# Mutating a nanobody against an L,D-TPase catalytic domain-containing protein

The target was an L,D-TPase catalytic domain-containing protein from Bacillota, possibly a single domain of it.

Target sequence: MTLWIDVAVNKKQLTLYDASVVIKRYPIAVGKDLTPTPTGNYMIVNKEENPGGPYGDMWLGLSKPHYGIHGTSDPSSIGKEASLGCIRMQNKDVVELSSYVPLGTNVYIHK

Starting nanobody (VHH), numbered sequentially along the chain: QVQLQESGGGLVQPGGSLRLSCAASGTTISTYANGWYRQAPGKERELVASITVLNYTSYAESVEGRFTISRDNVKNTLYLQMNSLKPEDTAMYYCRDLFSSSWGQGTQVTVSS

The predicted pose of the binder on its target:
Amino acid sequence: MTLWIDVAVNKKQLTLYDASVVIKRYPIAVGKDLTPTPTGNYMIVNKEENPGGPYGDMWLGLSKPHYGIHGTSDPSSIGKEASLGCIRMQNKDVVELSSYVPLGTNVYIHK
Amino acid sequence: QVQLQESGGGLVQPGGSLRLSCAASGTTISTYANGWYRQAPGKERELVASITVLNYTSYAESVEGRFTISRDNVKNTLYLQMNSLKPEDTAMYYCRDLFSSSWGQGTQVTVSS
Repeated sequence: MTLWIDVAVNKKQLTLYDASVVIKRYPIAVGKDLTPTPTGNYMIVNKEENPGGPYGDMWLGLSKPHYGIHGTSDPSSIGKEASLGCIRMQNKDVVELSSYVPLGTNVYIHK
Repeated sequence: QVQLQESGGGLVQPGGSLRLSCAASGTTISTYANGWYRQAPGKERELVASITVLNYTSYAESVEGRFTISRDNVKNTLYLQMNSLKPEDTAMYYCRDLFSSSWGQGTQVTVSS
């Protein structure tokens, strides 16, 4: 499997790669200063469609417990340091992303 | 055993059309997202088009509006319709599921007057 996800926290950008080839780039929201999005190497371990509440239309759980890539009920937060550590995406974007990536897809989070 | 086999390449004049096929065996073509890649001599492979398990499609900027990716689940086959072909589209074309790390032999497309 050569699919992987790059999360650039300072750029507020998520990039889906196939090896070195860019497939898609997405704007994201990331954690606030006191609740930062955790850097490191993770993988997608579960998916939940329409999780409800602030998570919007899709939840992609990371191998770090309690963290995920998910949709939003507040589209205006995208591009900002607005979350408690999770990665927020527009609902259409996270649904599209979820349709590319299987469970076990690597997620590299860096500044 | 799982195999994806490309066909439909050939020699075509600029402005012409070709339809590439990718027949799958030993798997269902829609299990993972699929893609068409190409590699011209002396260049790196590039993603030309992709289609997800939910039928979202994406295209390289250089081919958008001219190429169309599609699947036929009855025939278990992935397609690339290539219209308005240009000499810069000359390359070896490959299909694969985006989960796999292996490559087939490909099918040659040559656009020349």

All structures and binding outcomes here were predicted by computation, and none was measured.

## Step 1: Ser50Phe

Binder Ser50, in CDR2, lay against Tyr100 of a target helix and hydrogen-bonded to it. With Ser50Phe, the predicted hold on the target loosened sharply, and the starting design remained the reference. The variant could not be placed reliably. Phenylalanine cannot keep the hydrogen bond, and its ring was probably too large for the site.

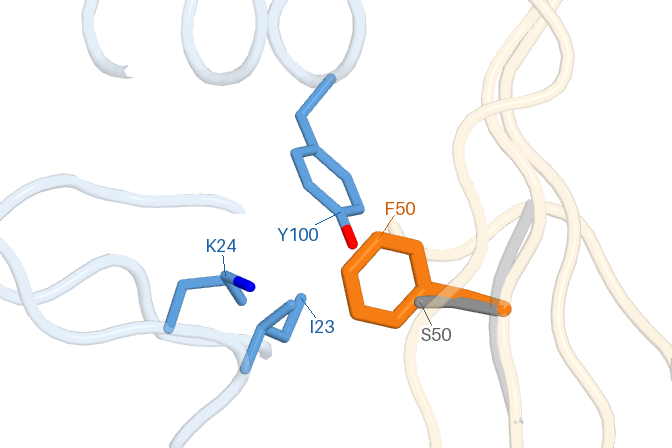
Ser50Phe laid onto the earlier pose, with the old side chain gray, the new one orange and target Ile23, Lys24 and Tyr100 blue. Throughout, dashed lines are the polar contacts of just the one model drawn; the description keeps to bonds found in a majority of the models.

## Step 2: Phe99Tyr

In CDR3, binder Phe99 rested on the target's loop residues Met1 and Pro102. Phe99Tyr produced weaker predicted binding and was dropped. Its position on the target was uncertain, so no contact explained the cost of the added hydroxyl.

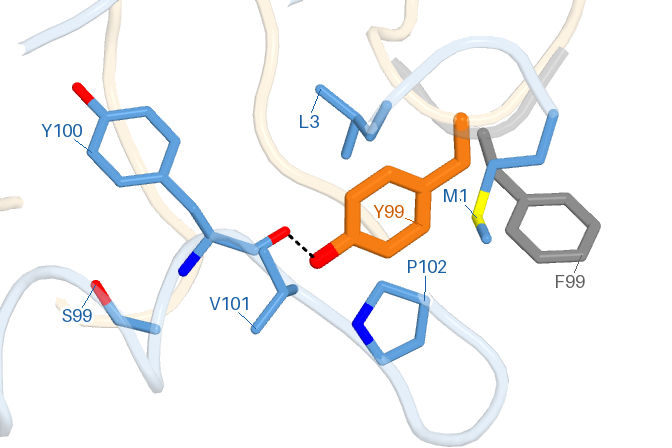
Phe99Tyr near target Met1, Leu3, Tyr100 and Pro102.

## Step 3: Leu98Asn

Binder Leu98, also in CDR3, touched target Leu3 and Tyr100. Judged against the reference, Leu98Asn conferred greatly diminished binding in the prediction and was discarded. No dependable complex emerged. A shorter, polar amide was probably a poor substitute for leucine against these largely nonpolar neighbors.

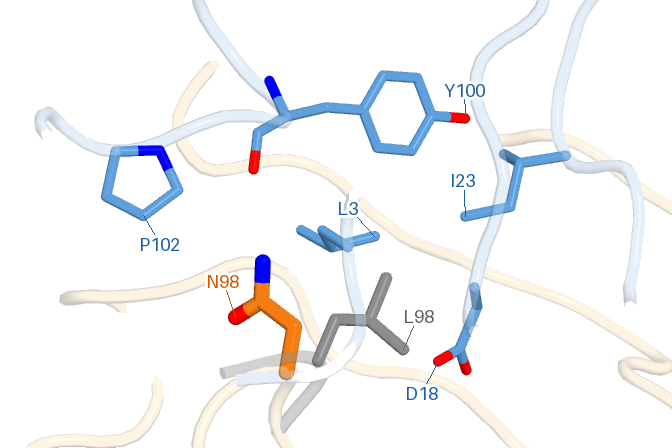
Leu98Asn laid onto the earlier pose, near target Leu3, Asp18 and Tyr100.

## Step 4: Ser58Asp

Binder Ser58, in CDR2, only grazed target Ile23, Lys24 and Tyr100. The model indicated that Ser58Asp weakened the interface severely, so the reference stood. The binding geometry was unresolved. Despite the nearby lysine, the carboxylate may have lost contact with water without finding a suitable partner.

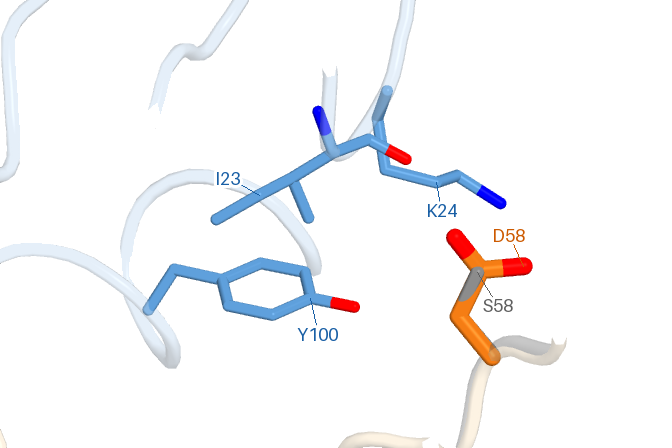
Ser58Asp laid onto the earlier pose, beside target Ile23, Lys24 and Tyr100.

## Step 5: Val53Ser

Val53 in the binder's CDR2 leaned on Ser99 of the target helix. Val53Ser was predicted to strengthen binding, and the variant became the reference. The new serine hydrogen-bonded to the backbone of target Ser99. A small hydroxyl likely suited this spot because it could engage a polar backbone group, which valine's side chain cannot do.

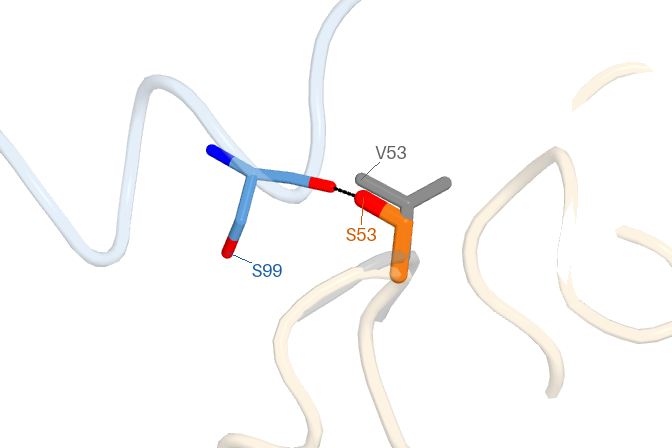
Val53Ser next to target Ser99.

## Step 6: Ser58Asn

Binder Ser58 still made only glancing contact with target Ile23, Lys24 and Tyr100. In predicted binding, Ser58Asn made the binder superior to the reference, and it was carried forward alongside Val53Ser. Asn58 hydrogen-bonded to the backbone of Ile23, in a target strand. Asparagine reaches farther than serine and, unlike the similarly shaped aspartate, can donate a hydrogen bond, which may explain why the two mutations fared so differently.

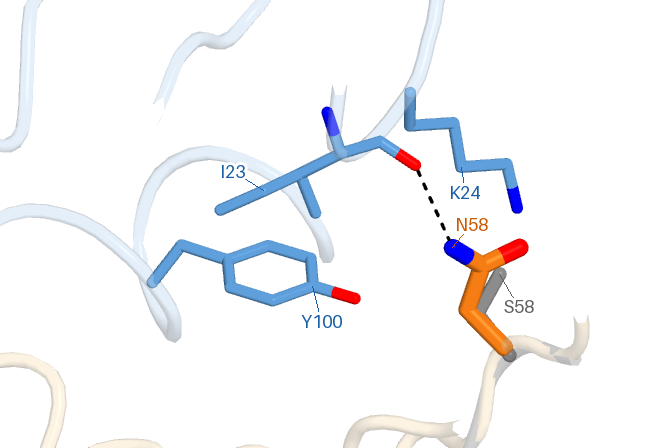
Ser58Asn beside target Ile23, Lys24 and Tyr100.

## Step 7: Asn58Trp

The next mutation replaced binder Asn58, the new partner of the target's Ile23 backbone. With Asn58Trp, the modelled grip became much looser, and asparagine was kept. The model found no trustworthy placement. The bulky indole probably could neither fit beside the strand nor reproduce the amide's bond.

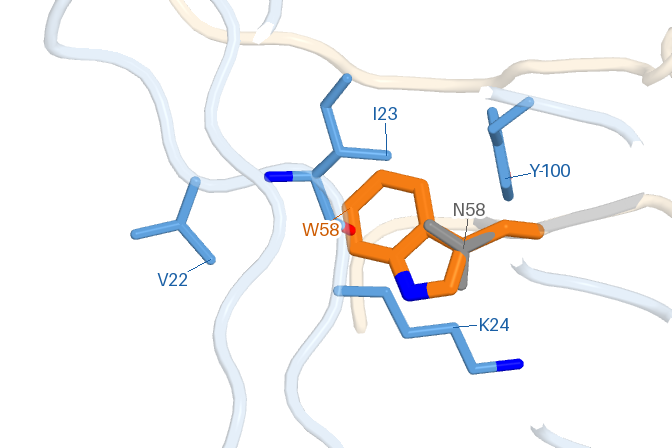
Asn58Trp laid onto the earlier pose, near target Val22, Ile23, Lys24 and Tyr100.

## Step 8: Thr52Ser

Binder Thr52, in CDR2, hydrogen-bonded to target Ser99 and nestled against both Ser99 and Tyr100. What Thr52Ser produced was weaker computed binding, leaving the reference unchanged. The binder shifted on the target, and Ser52 bonded to target Asn106 instead. Serine lacks threonine's methyl group, which may have helped seat CDR2 on the helix.

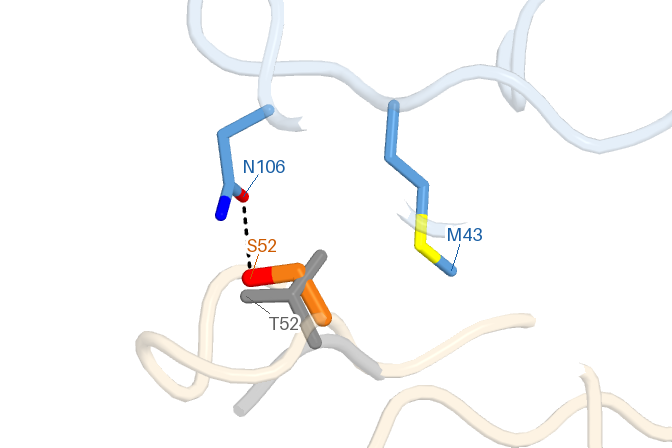
Thr52Ser, with the old binder laid onto the new pose, near target Met43 and Asn106.

## Step 9: Ser50Asp

Binder Ser50 still touched target Tyr100 and hydrogen-bonded to it. Against the reference, Ser50Asp conferred improved predicted binding, and it joined Val53Ser/Ser58Asn in the new reference. Asp50 kept both interactions with Tyr100. Elsewhere, binder Asn58 gained contact with target Lys24, binder Leu98 reached target Asp18, and binder Ser101 hydrogen-bonded to the backbone of target Thr2. A compact carboxylate is a good acceptor for a tyrosine hydroxyl, and it may have settled the whole binder more closely.

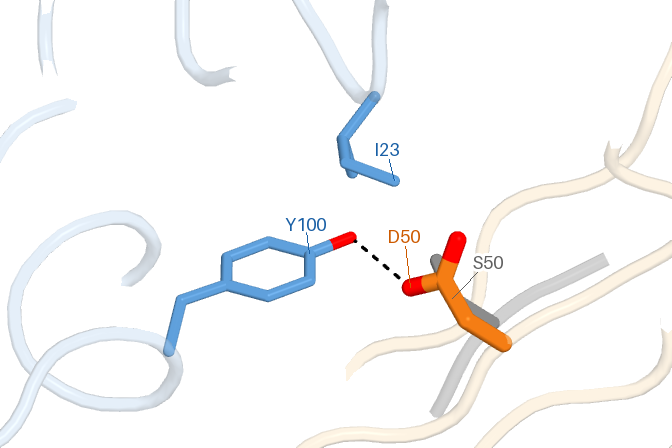
Ser50Asp beside target Ile23 and Tyr100.

## Step 10: Thr52Ser with Asp50 present

In the new reference, binder Thr52 retained its bond to target Ser99 and its contacts with Ser99 and Tyr100. The model said that Thr52Ser weakened this interface too, so threonine stayed. This time Ser52 preserved all of those interactions, and the contacts did not account for the loss. The methyl may have added snugness or held the hydroxyl in position.

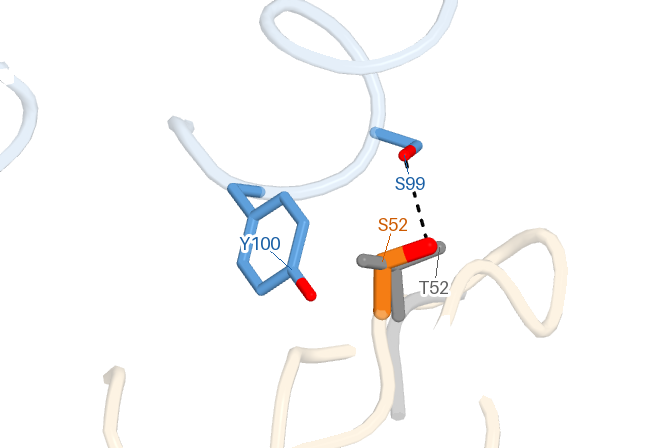
Thr52Ser against target Ser99 and Tyr100.

## Step 11: Phe99Tyr with Asp50/Ser53/Asn58 present

Binder Phe99 continued to cover target Met1 and Pro102. Here Phe99Tyr left predicted binding essentially as it was, and it was not adopted. Tyr99 touched the same two residues, suggesting that the ring did the work and the hydroxyl added little. The contrast with step 2 showed that a mutation's modelled cost could depend on the rest of the binder.

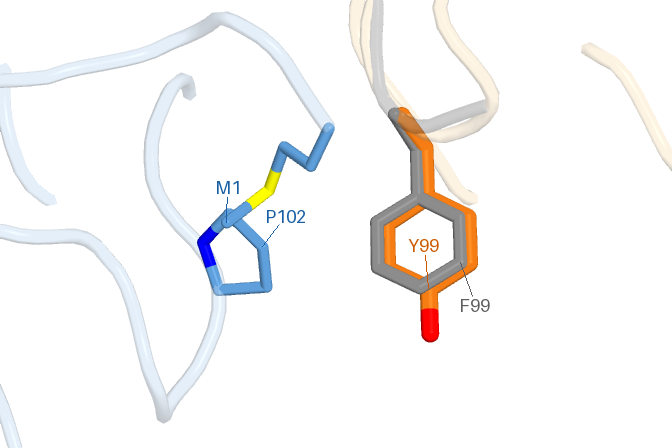
Phe99Tyr against target Met1 and Pro102.

## Step 12: Arg96Gly

Binder Arg96, in CDR3, lay against target Asp18, formed a salt bridge with it and hydrogen-bonded to target Thr2. For binding the target, Arg96Gly was expected to make the binder far inferior to the reference, and it was rejected. The complex could not be modelled with confidence. Glycine removed the side chain behind all these interactions and may also have made the loop more flexible.

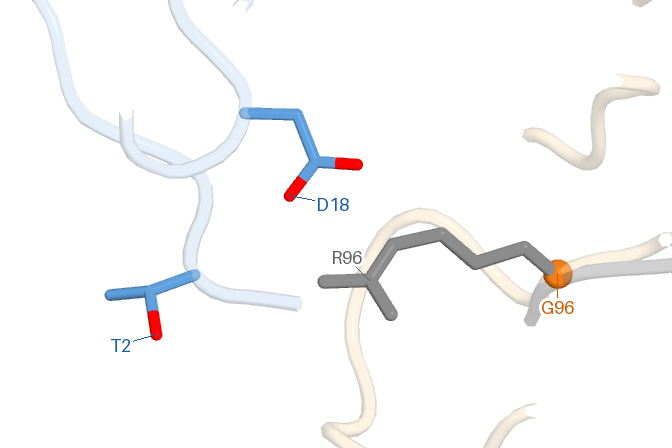
Arg96Gly near target Thr2 and Asp18.

## Step 13: Asn58Thr

Binder Asn58 now both bonded to the backbone of target Ile23 and touched Lys24. With Asn58Thr, the computed hold slackened greatly, and the reference was retained. Thr58 kept the Lys24 contact and hydrogen-bonded to target Tyr100, but the Ile23 bond was gone. The shorter, branched side chain probably could not reach that backbone, and the substitute bond apparently did not compensate.

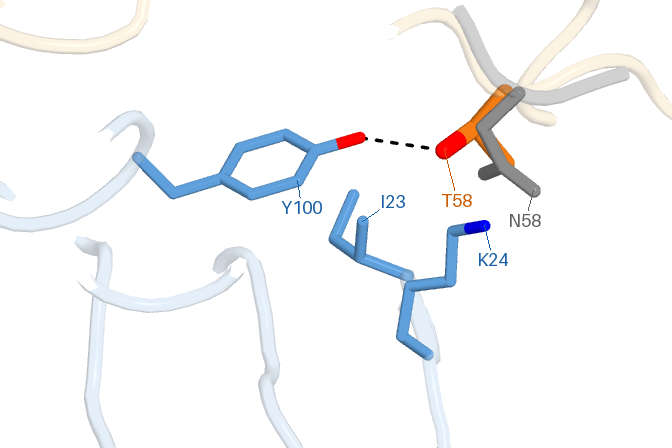
Asn58Thr beside target Ile23, Lys24 and Tyr100.

## Step 14: Thr52Arg

Binder Thr52 sat against target Ser99 and Tyr100, bonded to the serine. Thr52Arg gave much weaker predicted binding and was set aside. No convincing arrangement of the two proteins was found. Although target Glu96 offered an opposite charge nearby, arginine was probably too long for a position so close to the helix.

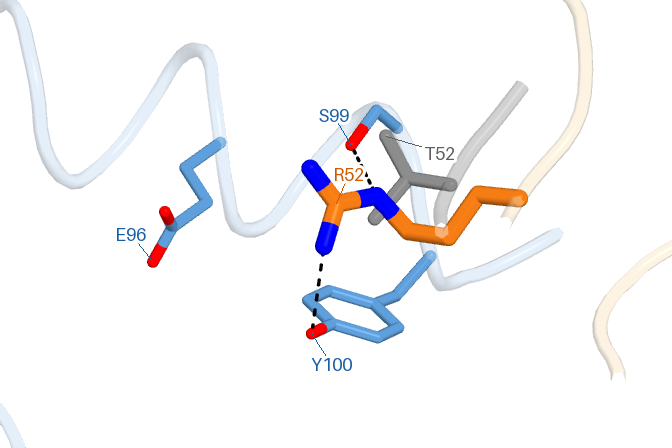
Thr52Arg near target Glu96, Ser99 and Tyr100.

## Step 15: Leu54Ile

Binder Leu54, in CDR2, rested on target Ser99. Compared with the reference, Leu54Ile conferred diminished binding in the model, so leucine remained. Ile54 still touched Ser99, but binder Tyr56 lost contact with target Val95, and binder Asn58 with target Lys24. Isoleucine branches closer to the backbone, which may have nudged the rest of CDR2 out of place.

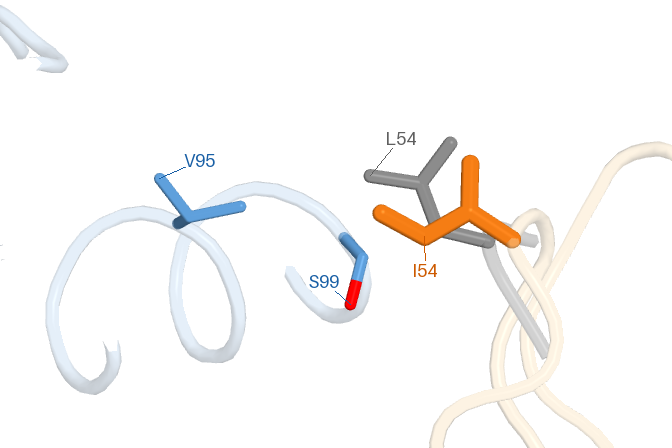
Leu54Ile near target Val95 and Ser99.

## Step 16: Leu98His

In this reference, binder Leu98 contacted target Leu3 and Asp18. The model indicated that Leu98His weakened the interface, and it was not kept. His98 maintained both contacts and added a hydrogen bond to Asp18, yet that bond brought no net gain. Together with Leu98Asn, this suggested that a nonpolar side chain beside target Leu3 mattered more than polar bonding.

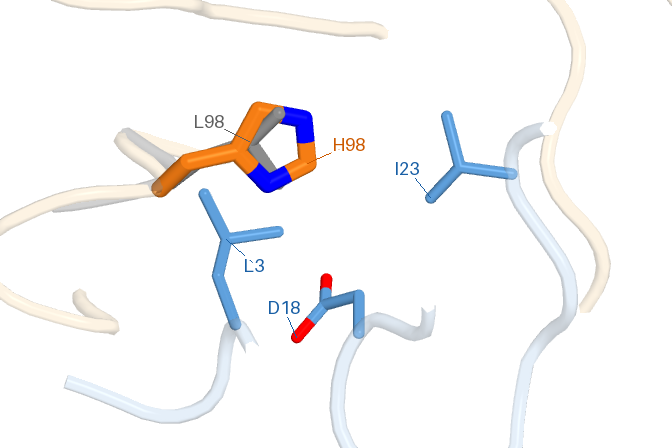
Leu98His near target Leu3, Asp18 and Ile23.

## Step 17: Asp50Asn

Binder Asp50 lay against target Tyr100 and hydrogen-bonded to it. Asp50Asn was computed to weaken binding, and aspartate was retained. Asn50 made the same contacts, so they alone did not explain the difference. Since the two side chains are close in shape, the charged carboxylate may simply have been the stronger acceptor for the tyrosine.

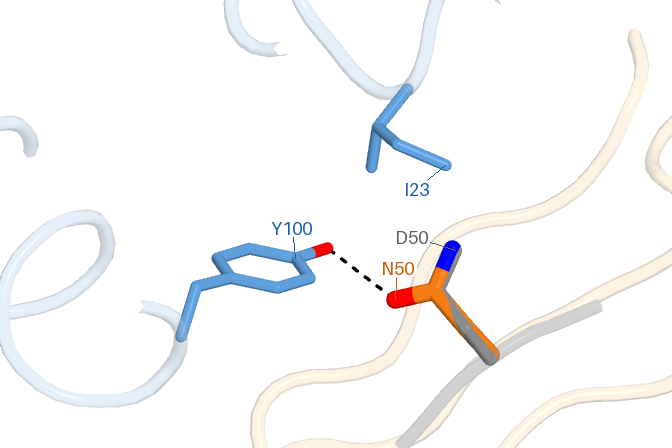
Asp50Asn beside target Ile23 and Tyr100.

## The resulting design: Ser50Asp/Val53Ser/Ser58Asn

The best design was the reference established in step 9, with three mutations in CDR2. Its interface was modelled with confidence, and its predicted binding was far better than that of the starting nanobody.

Final sequence: QVQLQESGGGLVQPGGSLRLSCAASGTTISTYANGWYRQAPGKERELVADITSLNYTNYAESVEGRFTISRDNVKNTLYLQMNSLKPEDTAMYYCRDLFSSSWGQGTQVTVSS

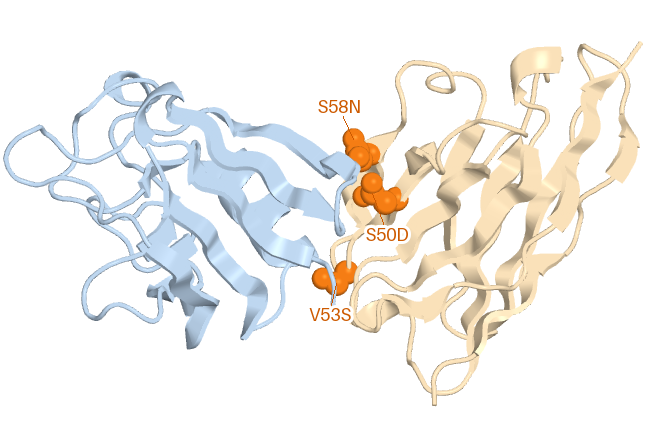
The whole final complex, with the target pale blue, the binder pale orange and the Ser50Asp/Val53Ser/Ser58Asn side chains as orange spheres.

## What this target wants from a binder

The predictions favored compact polar side chains in CDR2, facing the target's helix and strand. These were binder Asp50 bonded to target Tyr100, Thr52 to target Ser99, Ser53 to the backbone of that serine, and Asn58 to the backbone of target Ile23. Leucine was preferred to isoleucine at binder position 54.

In CDR3, they favored binder Arg96 paired with target Asp18 and Thr2, nonpolar Leu98 against target Leu3, and an aromatic ring at position 99 over target Met1 and Pro102, with phenylalanine the safer choice.

Other modelled contacts were never tested by mutation. Binder Ala33 met target Tyr100, Tyr37 met target Asp18 and Val21, Leu47 met target Ile23, Tyr56 met target Val95 and Glu96, and Ser101 bonded to target Thr2.

The predictions argued against bulky residues at binder positions 50, 52 and 58, polar replacements for Leu98, and removal of the Arg96 side chain. Even close substitutes were disfavored, including asparagine at 50, serine at 52, and aspartate or threonine at 58.